The target is a short-chain dehydrogenase/reductase (SDR) from Myxococcota.

Target sequence: MSDSLNSVITGAGSGLGRALALEIARRGGRVVVSDIDEASADETRVLVERAGSKALALRCDVTDAADVDRLSEEATTWLGEVDFVANNAGVALSGPFSELSLDDWKWIVDINLWGVVHGCRSFLPAMKARGRGYVLNVASMAGLVSVPTLAPYNATKAAVVALSESLYGEYQRHGVQVSVLCPTFFATNIANTGRGVVNERAKARVAKLMHRSRVQAPEVALAAVEGALAGDLYILPMSDGRQMWRLQRLMPTRFYSWLMRRLDFDT

Starting minibinder: GRSGLTDEEVLEDQIELYLDLLDFLREEGDPDAHATATRLGAILPEDKREDFSSEEAYQEAFRRFLETAEERR

Backbone model:
Amino acid sequence: MSDSLNSVITGAGSGLGRALALEIARRGGRVVVSDIDEASADETRVLVERAGSKALALRCDVTDAADVDRLSEEATTWLGEVDFVANNAGVALSGPFSELSLDDWKWIVDINLWGVVHGCRSFLPAMKARGRGYVLNVASMAGLVSVPTLAPYNATKAAVVALSESLYGEYQRHGVQVSVLCPTFFATNIANTGRGVVNERAKARVAKLMHRSRVQAPEVALAAVEGALAGDLYILPMSDGRQMWRLQRLMPTRFYSWLMRRLDFDT
Amino acid sequence: GRSGLTDEEVLEDQIELYLDLLDFLREEGDPDAHATATRLGAILPEDKREDFSSEEAYQEAFRRFLETAEERR
């Protein structure tokens, strides 16, 4: 347990963000847990402290660049150096394209894309100057294999994948690891949170996938931290996601037609 | 296994995936649908190796998968 990680996690008040904080704590790392919901961030702080590590809870709205800069400054003061940043804050949006408003689009883009851009912008300069650091951007398999009725979510997560690929290329020679985490559905919320229109058939299909795959937030968090420390650009913790991504590459012109048939979507 | 599925359930999922691929390729008019589906299916179980309870369970499931693929049309 010699290498503890002094970490900052956005969206740490619940779900995968909380699981990431607890994985860092298990490794002996100190954690700044941030969320727009201060009470939820404080709940995660208590859990990290019960696990035997130290935490600081901070409110942060990732859509506000100045608030992310303040998070970075306060985190650096409390930690001394920020070793690991997880840009995890994010929301879901679902429904047929024609039923989603431009306000909903702006809302999810501000959080899922700009929130990550602000985190990268605020934390990368000090890491580059030290020649050491880890940035984990939380995307989704939706960013690699896009399905109908998730268009804004898919678009924002695909943008995070592309951003992460670009930053990996720019920062590798400076000793800074950039990784992108692409989990599939698991028990932490995409069907049950966010905005949008969810018909009963789509909801039931998602619930069946989540029930049958028992990979949970702790296992995803473990894979994410291990993958980042191993220097992996892509971290796809679920075997189903890896299969779909490989299938896409093996039959690129036919894959999407097959997938739509398998998911029982009519054109 | 690690996925929370039994070895048999993991194997059944892979067989279902293979059969869906085969049916799709046939409907698309692929003249070598069986060979294509089998080749793709032989690659896919590698992605599931860690989902079996042991390496021995994986190897047995892979043999059963290949037998199923060969018995199909």

All structures and outcomes here are computed predictions, and none has been measured.

## F24N and I43L

Relative to the starting design, our first template, F24N with I43L weakens the predicted association. Binder F24 lies across target R254, S257, W258 and R261, whereas asparagine only meets W258 and hydrogen-bonds to R261. I43L keeps target R246 but loses L250. Either loss of buried surface could be responsible, and the template stays.

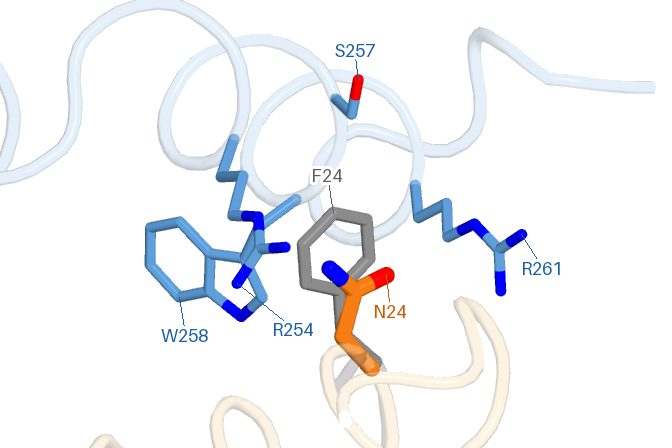
F24N beside target R254, S257, W258 and R261, with the old side chain gray, the new one orange and target residues blue. Dashes in these pictures mark polar contacts in a single prediction; a bond that most other predictions lack is treated as absent in the text.

## E16R and D47E

For E16R with D47E, the call is that predicted binding is down. Binder E16 has no steady partner, while D47 touches target Q243 and pairs with R246. The mutant cannot be placed reliably, so contacts offer no explanation, though an added arginine may suit this arginine-rich site poorly. Both mutations are dropped.

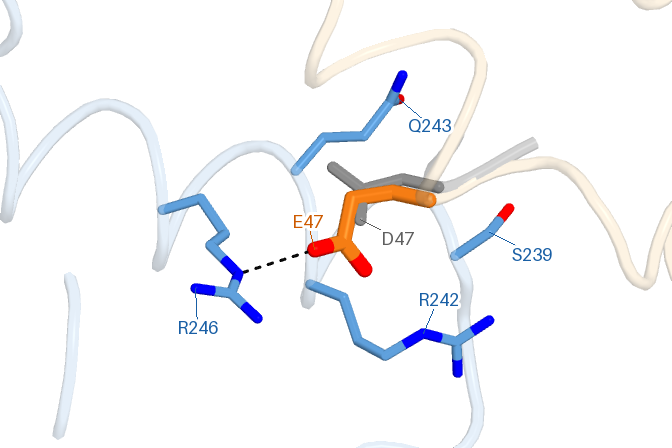
D47E with target S239, R242, Q243 and R246.

## L22F and E50D

With L22F and E50D, affinity is predicted to increase. Position 22 makes no lasting target contact either way, and shortening E50 removes its salt bridge to target R242, so neither site explains the gain directly. Elsewhere, binder E16 now pairs with target R262 and binder L17 reaches target Q243, perhaps reflecting a small adjustment in fit. This mutant becomes the template.

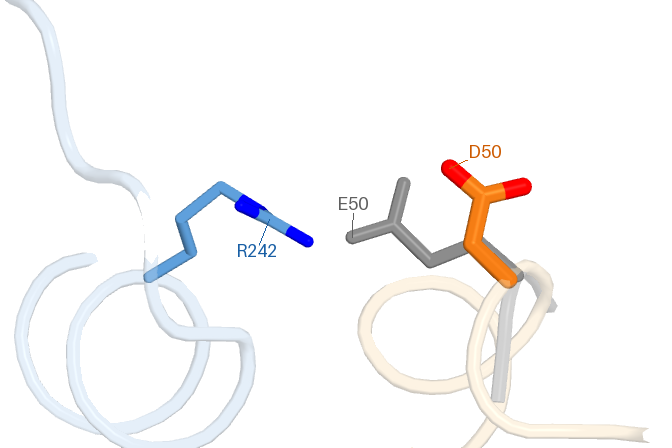
E50D and target R242.

## E9Q and L21Q

If you make E9Q and L21Q, predicted binding falls steeply. Binder E9 only grazes target R212, but L21 sits against target M251 and W258. A polar amide in that hydrophobic patch is the likelier culprit, although the mutations are not separated and the mutant has no trustworthy pose. Neither is kept.

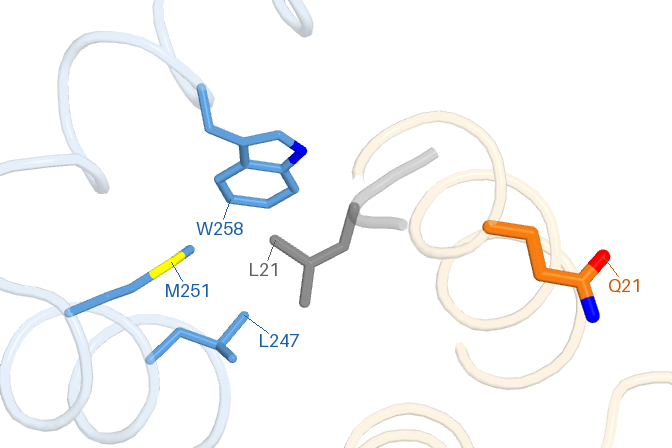
L21Q laid onto the earlier design's pose, with target L247, M251 and W258.

## L5N and L40Y

The computed result for L5N with L40Y is much weaker binding. Binder residue 5 moves from target R212 to R214. Y40 keeps the leucine's contact with target L250, hydrogen-bonds to its backbone, and adds L247 and M251. The extra contacts do not rescue the mutant: the ring may crowd the patch, or losing L5 may cost more. The template stands.

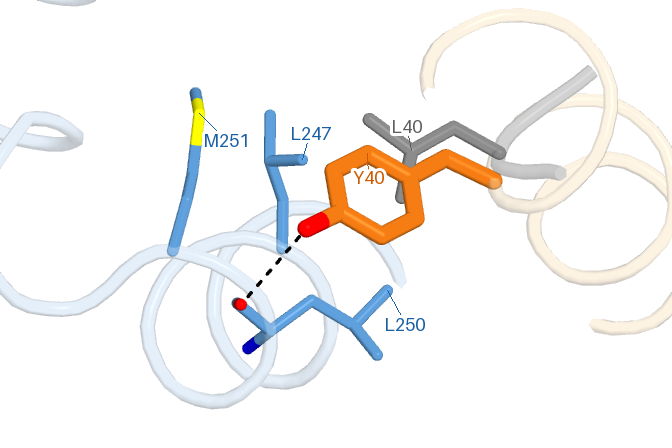
L40Y against target L247, L250 and M251.

## L5M and E46L

The complex bearing L5M and E46L is predicted to be looser than the template's. Methionine gives up the contact with target R212 and only brushes R214, while leucine cannot replace the salt bridge from binder E46 to target R246. Either loss may matter, and both mutations are discarded.

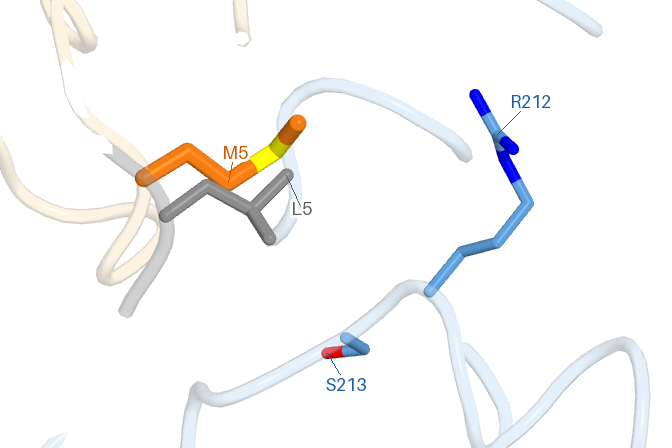
L5M near target R212 and S213.

## S3A and L17R

Compared with the template, S3A with L17R weakens the modelled association. Binder A3 touches target R214 but lacks the serine's backbone hydrogen bond. R17 retains the leucine's contacts with target M244 and W258, pairs with D240 and hydrogen-bonds to Q243. It also brings positive charge near target R262, and that repulsion may outweigh the new bonds. The template is unchanged.

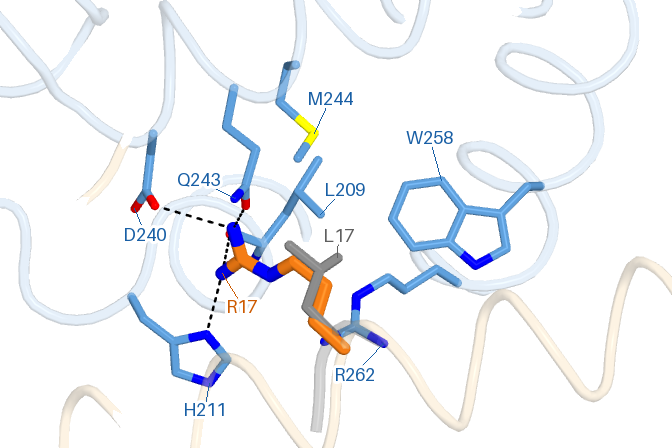
L17R among target L209, H211, D240, Q243, M244, W258 and R262.

## G1M and P45F

The call for G1M with P45F is that predicted binding is up. Neither original residue engages the target steadily. Binder M1 now rests against target V215, E219 and P237, while F45 only skims target Q243. The newly covered patch makes methionine the more plausible contributor, though phenylalanine could act through the shape of the binder's second helix. Both mutations enter the template.

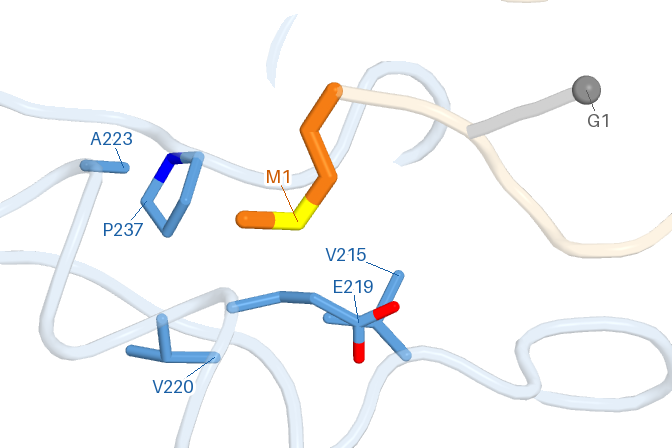
G1M with target V215, E219, V220, A223 and P237, the old binder laid onto the new pose.

## M1I and R2M

With M1I and R2M, affinity is expected to stay put. Isoleucine loses the methionine's hold on target V215, E219 and P237, and binder residue 2 remains at the fringe of V215. That this costs nothing evident cautions against crediting M1 alone for the previous gain. The template keeps M1 and R2.

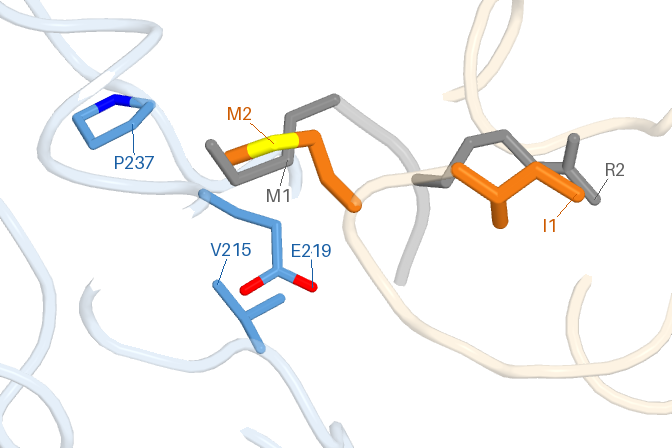
M1I and R2M with target V215, E219 and P237, the old binder laid onto the new pose.

## E27K and D47W

Make E27K and D47W, and modelled binding drops sharply. Binder E27 loses its salt bridge to target R261. Tryptophan at 47 still lies against target R242 and R246, but forfeits the aspartate's ion pair with R246, its Q243 contact and the backbone hydrogen bond to R242. Removing both acids and adding a lysine probably spoils the charge match. Neither mutation carries forward.

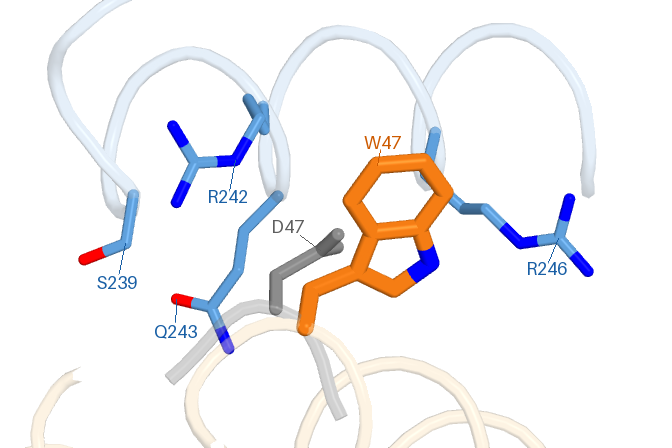
D47W beside target S239, R242, Q243 and R246.

## D13Y and Q14H

Computed binding for D13Y with Q14H is essentially unaltered. Tyrosine stays against target R212 without the aspartate's salt bridge, but binder E16 now pairs with that arginine and may compensate. Histidine preserves the glutamine's hydrogen bond to target Q243. The template is retained.

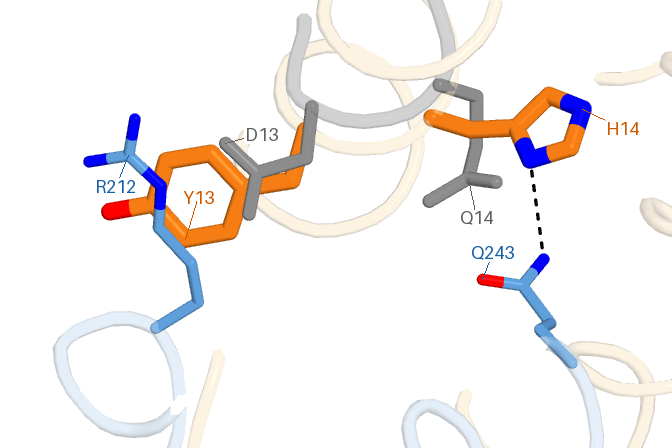
D13Y and Q14H with target R212 and Q243.

## L40V and L44T

The modelled complex with L40V and L44T is looser than the template's. Binder V40 keeps target L247 and L250 and adds M251, while T44 keeps target Q243, R246 and L247. These contacts do not explain the decline, but shorter, beta-branched residues may fill the space less well and favor a helix less. Both leucines stay.

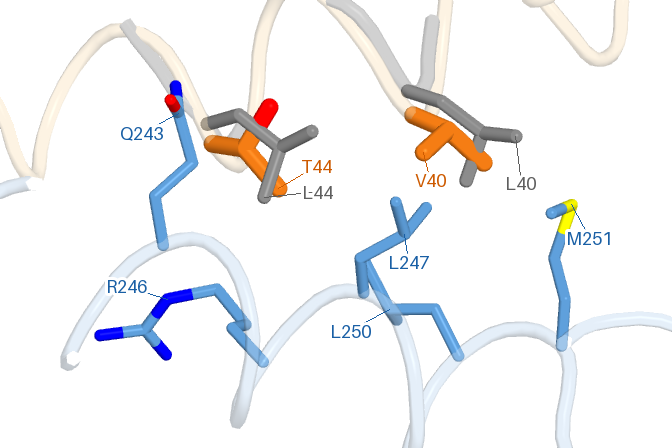
L44T and L40V against target Q243, R246, L247, L250 and M251.

## F24E and L44V

Relative to the template, F24E with L44V greatly weakens the predicted association. Binder E24 pairs with target R261 and hydrogen-bonds to S257, but loses R254 and offers W258 no aromatic face. V44 no longer reaches target R246. The new polar bonds seem a poor exchange for hydrophobic bulk, and the mutant is set aside.

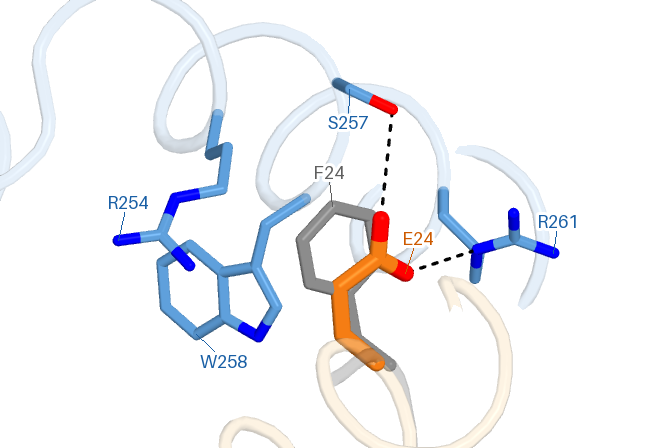
F24E beside target R254, S257, W258 and R261.

## I43Y and L44P

For I43Y with L44P, the call is that predicted binding is far down. Binder Y43 adds target R246 to the existing L250 contact, and P44 keeps the leucine's partners, so those contacts give little clue. Proline lacks a backbone amide hydrogen and may destabilize the binder's second helix, though tyrosine could share the blame. The template holds.

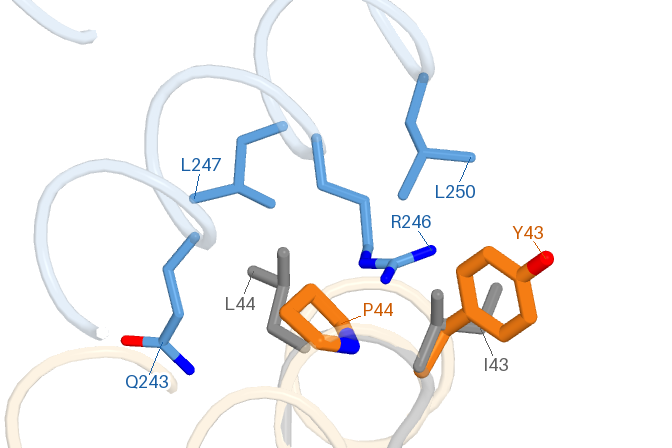
L44P and I43Y with target Q243, R246, L247 and L250.

## D23E and E27A

Given D23E and E27A, affinity is expected to remain about level. Binder residue 23 is only at the edge of target R261 as either acid. Alanine removes the E27 salt bridge to that arginine, suggesting that this ion pair is dispensable. Neither mutation is adopted.

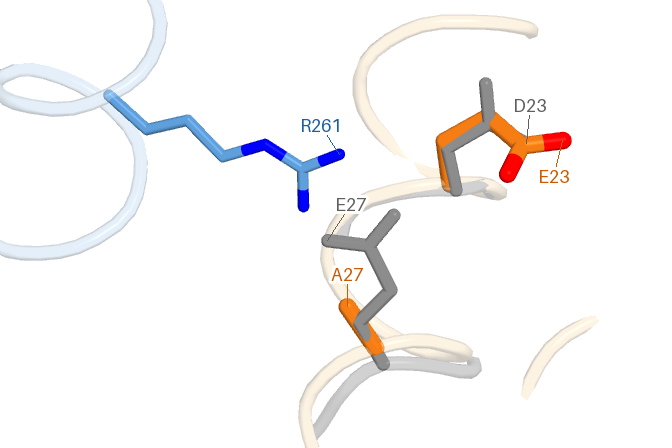
E27A and D23E near target R261.

## What the target favors

The best design carries G1M, L22F, P45F and E50D. It is predicted to bind far better than the start, with a confidently modelled interface.

Final sequence: MRSGLTDEEVLEDQIELYLDLFDFLREEGDPDAHATATRLGAILFEDKRDDFSSEEAYQEAFRRFLETAEERR

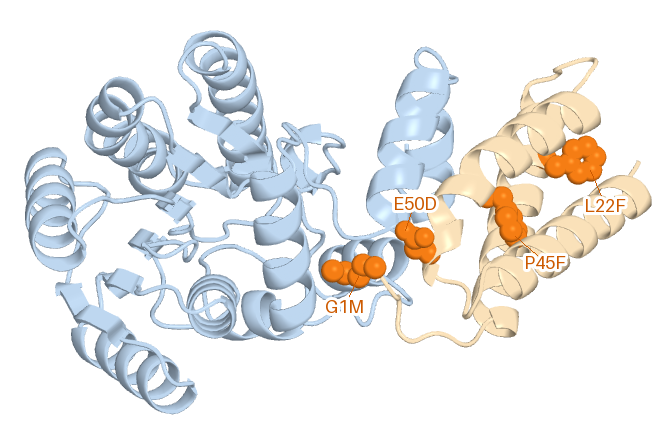
The final complex, with the target pale blue, the binder pale orange and side chains that differ from the start as orange spheres.

The predictions favor a hydrophobic center with a largely acidic rim, although paired mutations leave each position's share uncertain. On the binder, that means an aromatic F24, leucines at 17, 21, 40 and 44, and I43, together covering target L247, L250 and W258. Binder L5 against target R212 also looks worth keeping, whereas the M1 contact appears optional.

Around this center, binder D20, D30 and D47 meet target R262, R254 and R246 respectively, and acids at 9 and 13 meet R212. Binder K48 pairs with target D240, and position 14 offers a hydrogen bond to target Q243. Not every ion pair is needed, since those from binder positions 13, 27 and 50 can each go without a net predicted penalty. The predictions disfavor polar or shorter residues in the center, proline at 44, and added positive charge facing the target's arginines, even when the mutant gains contacts.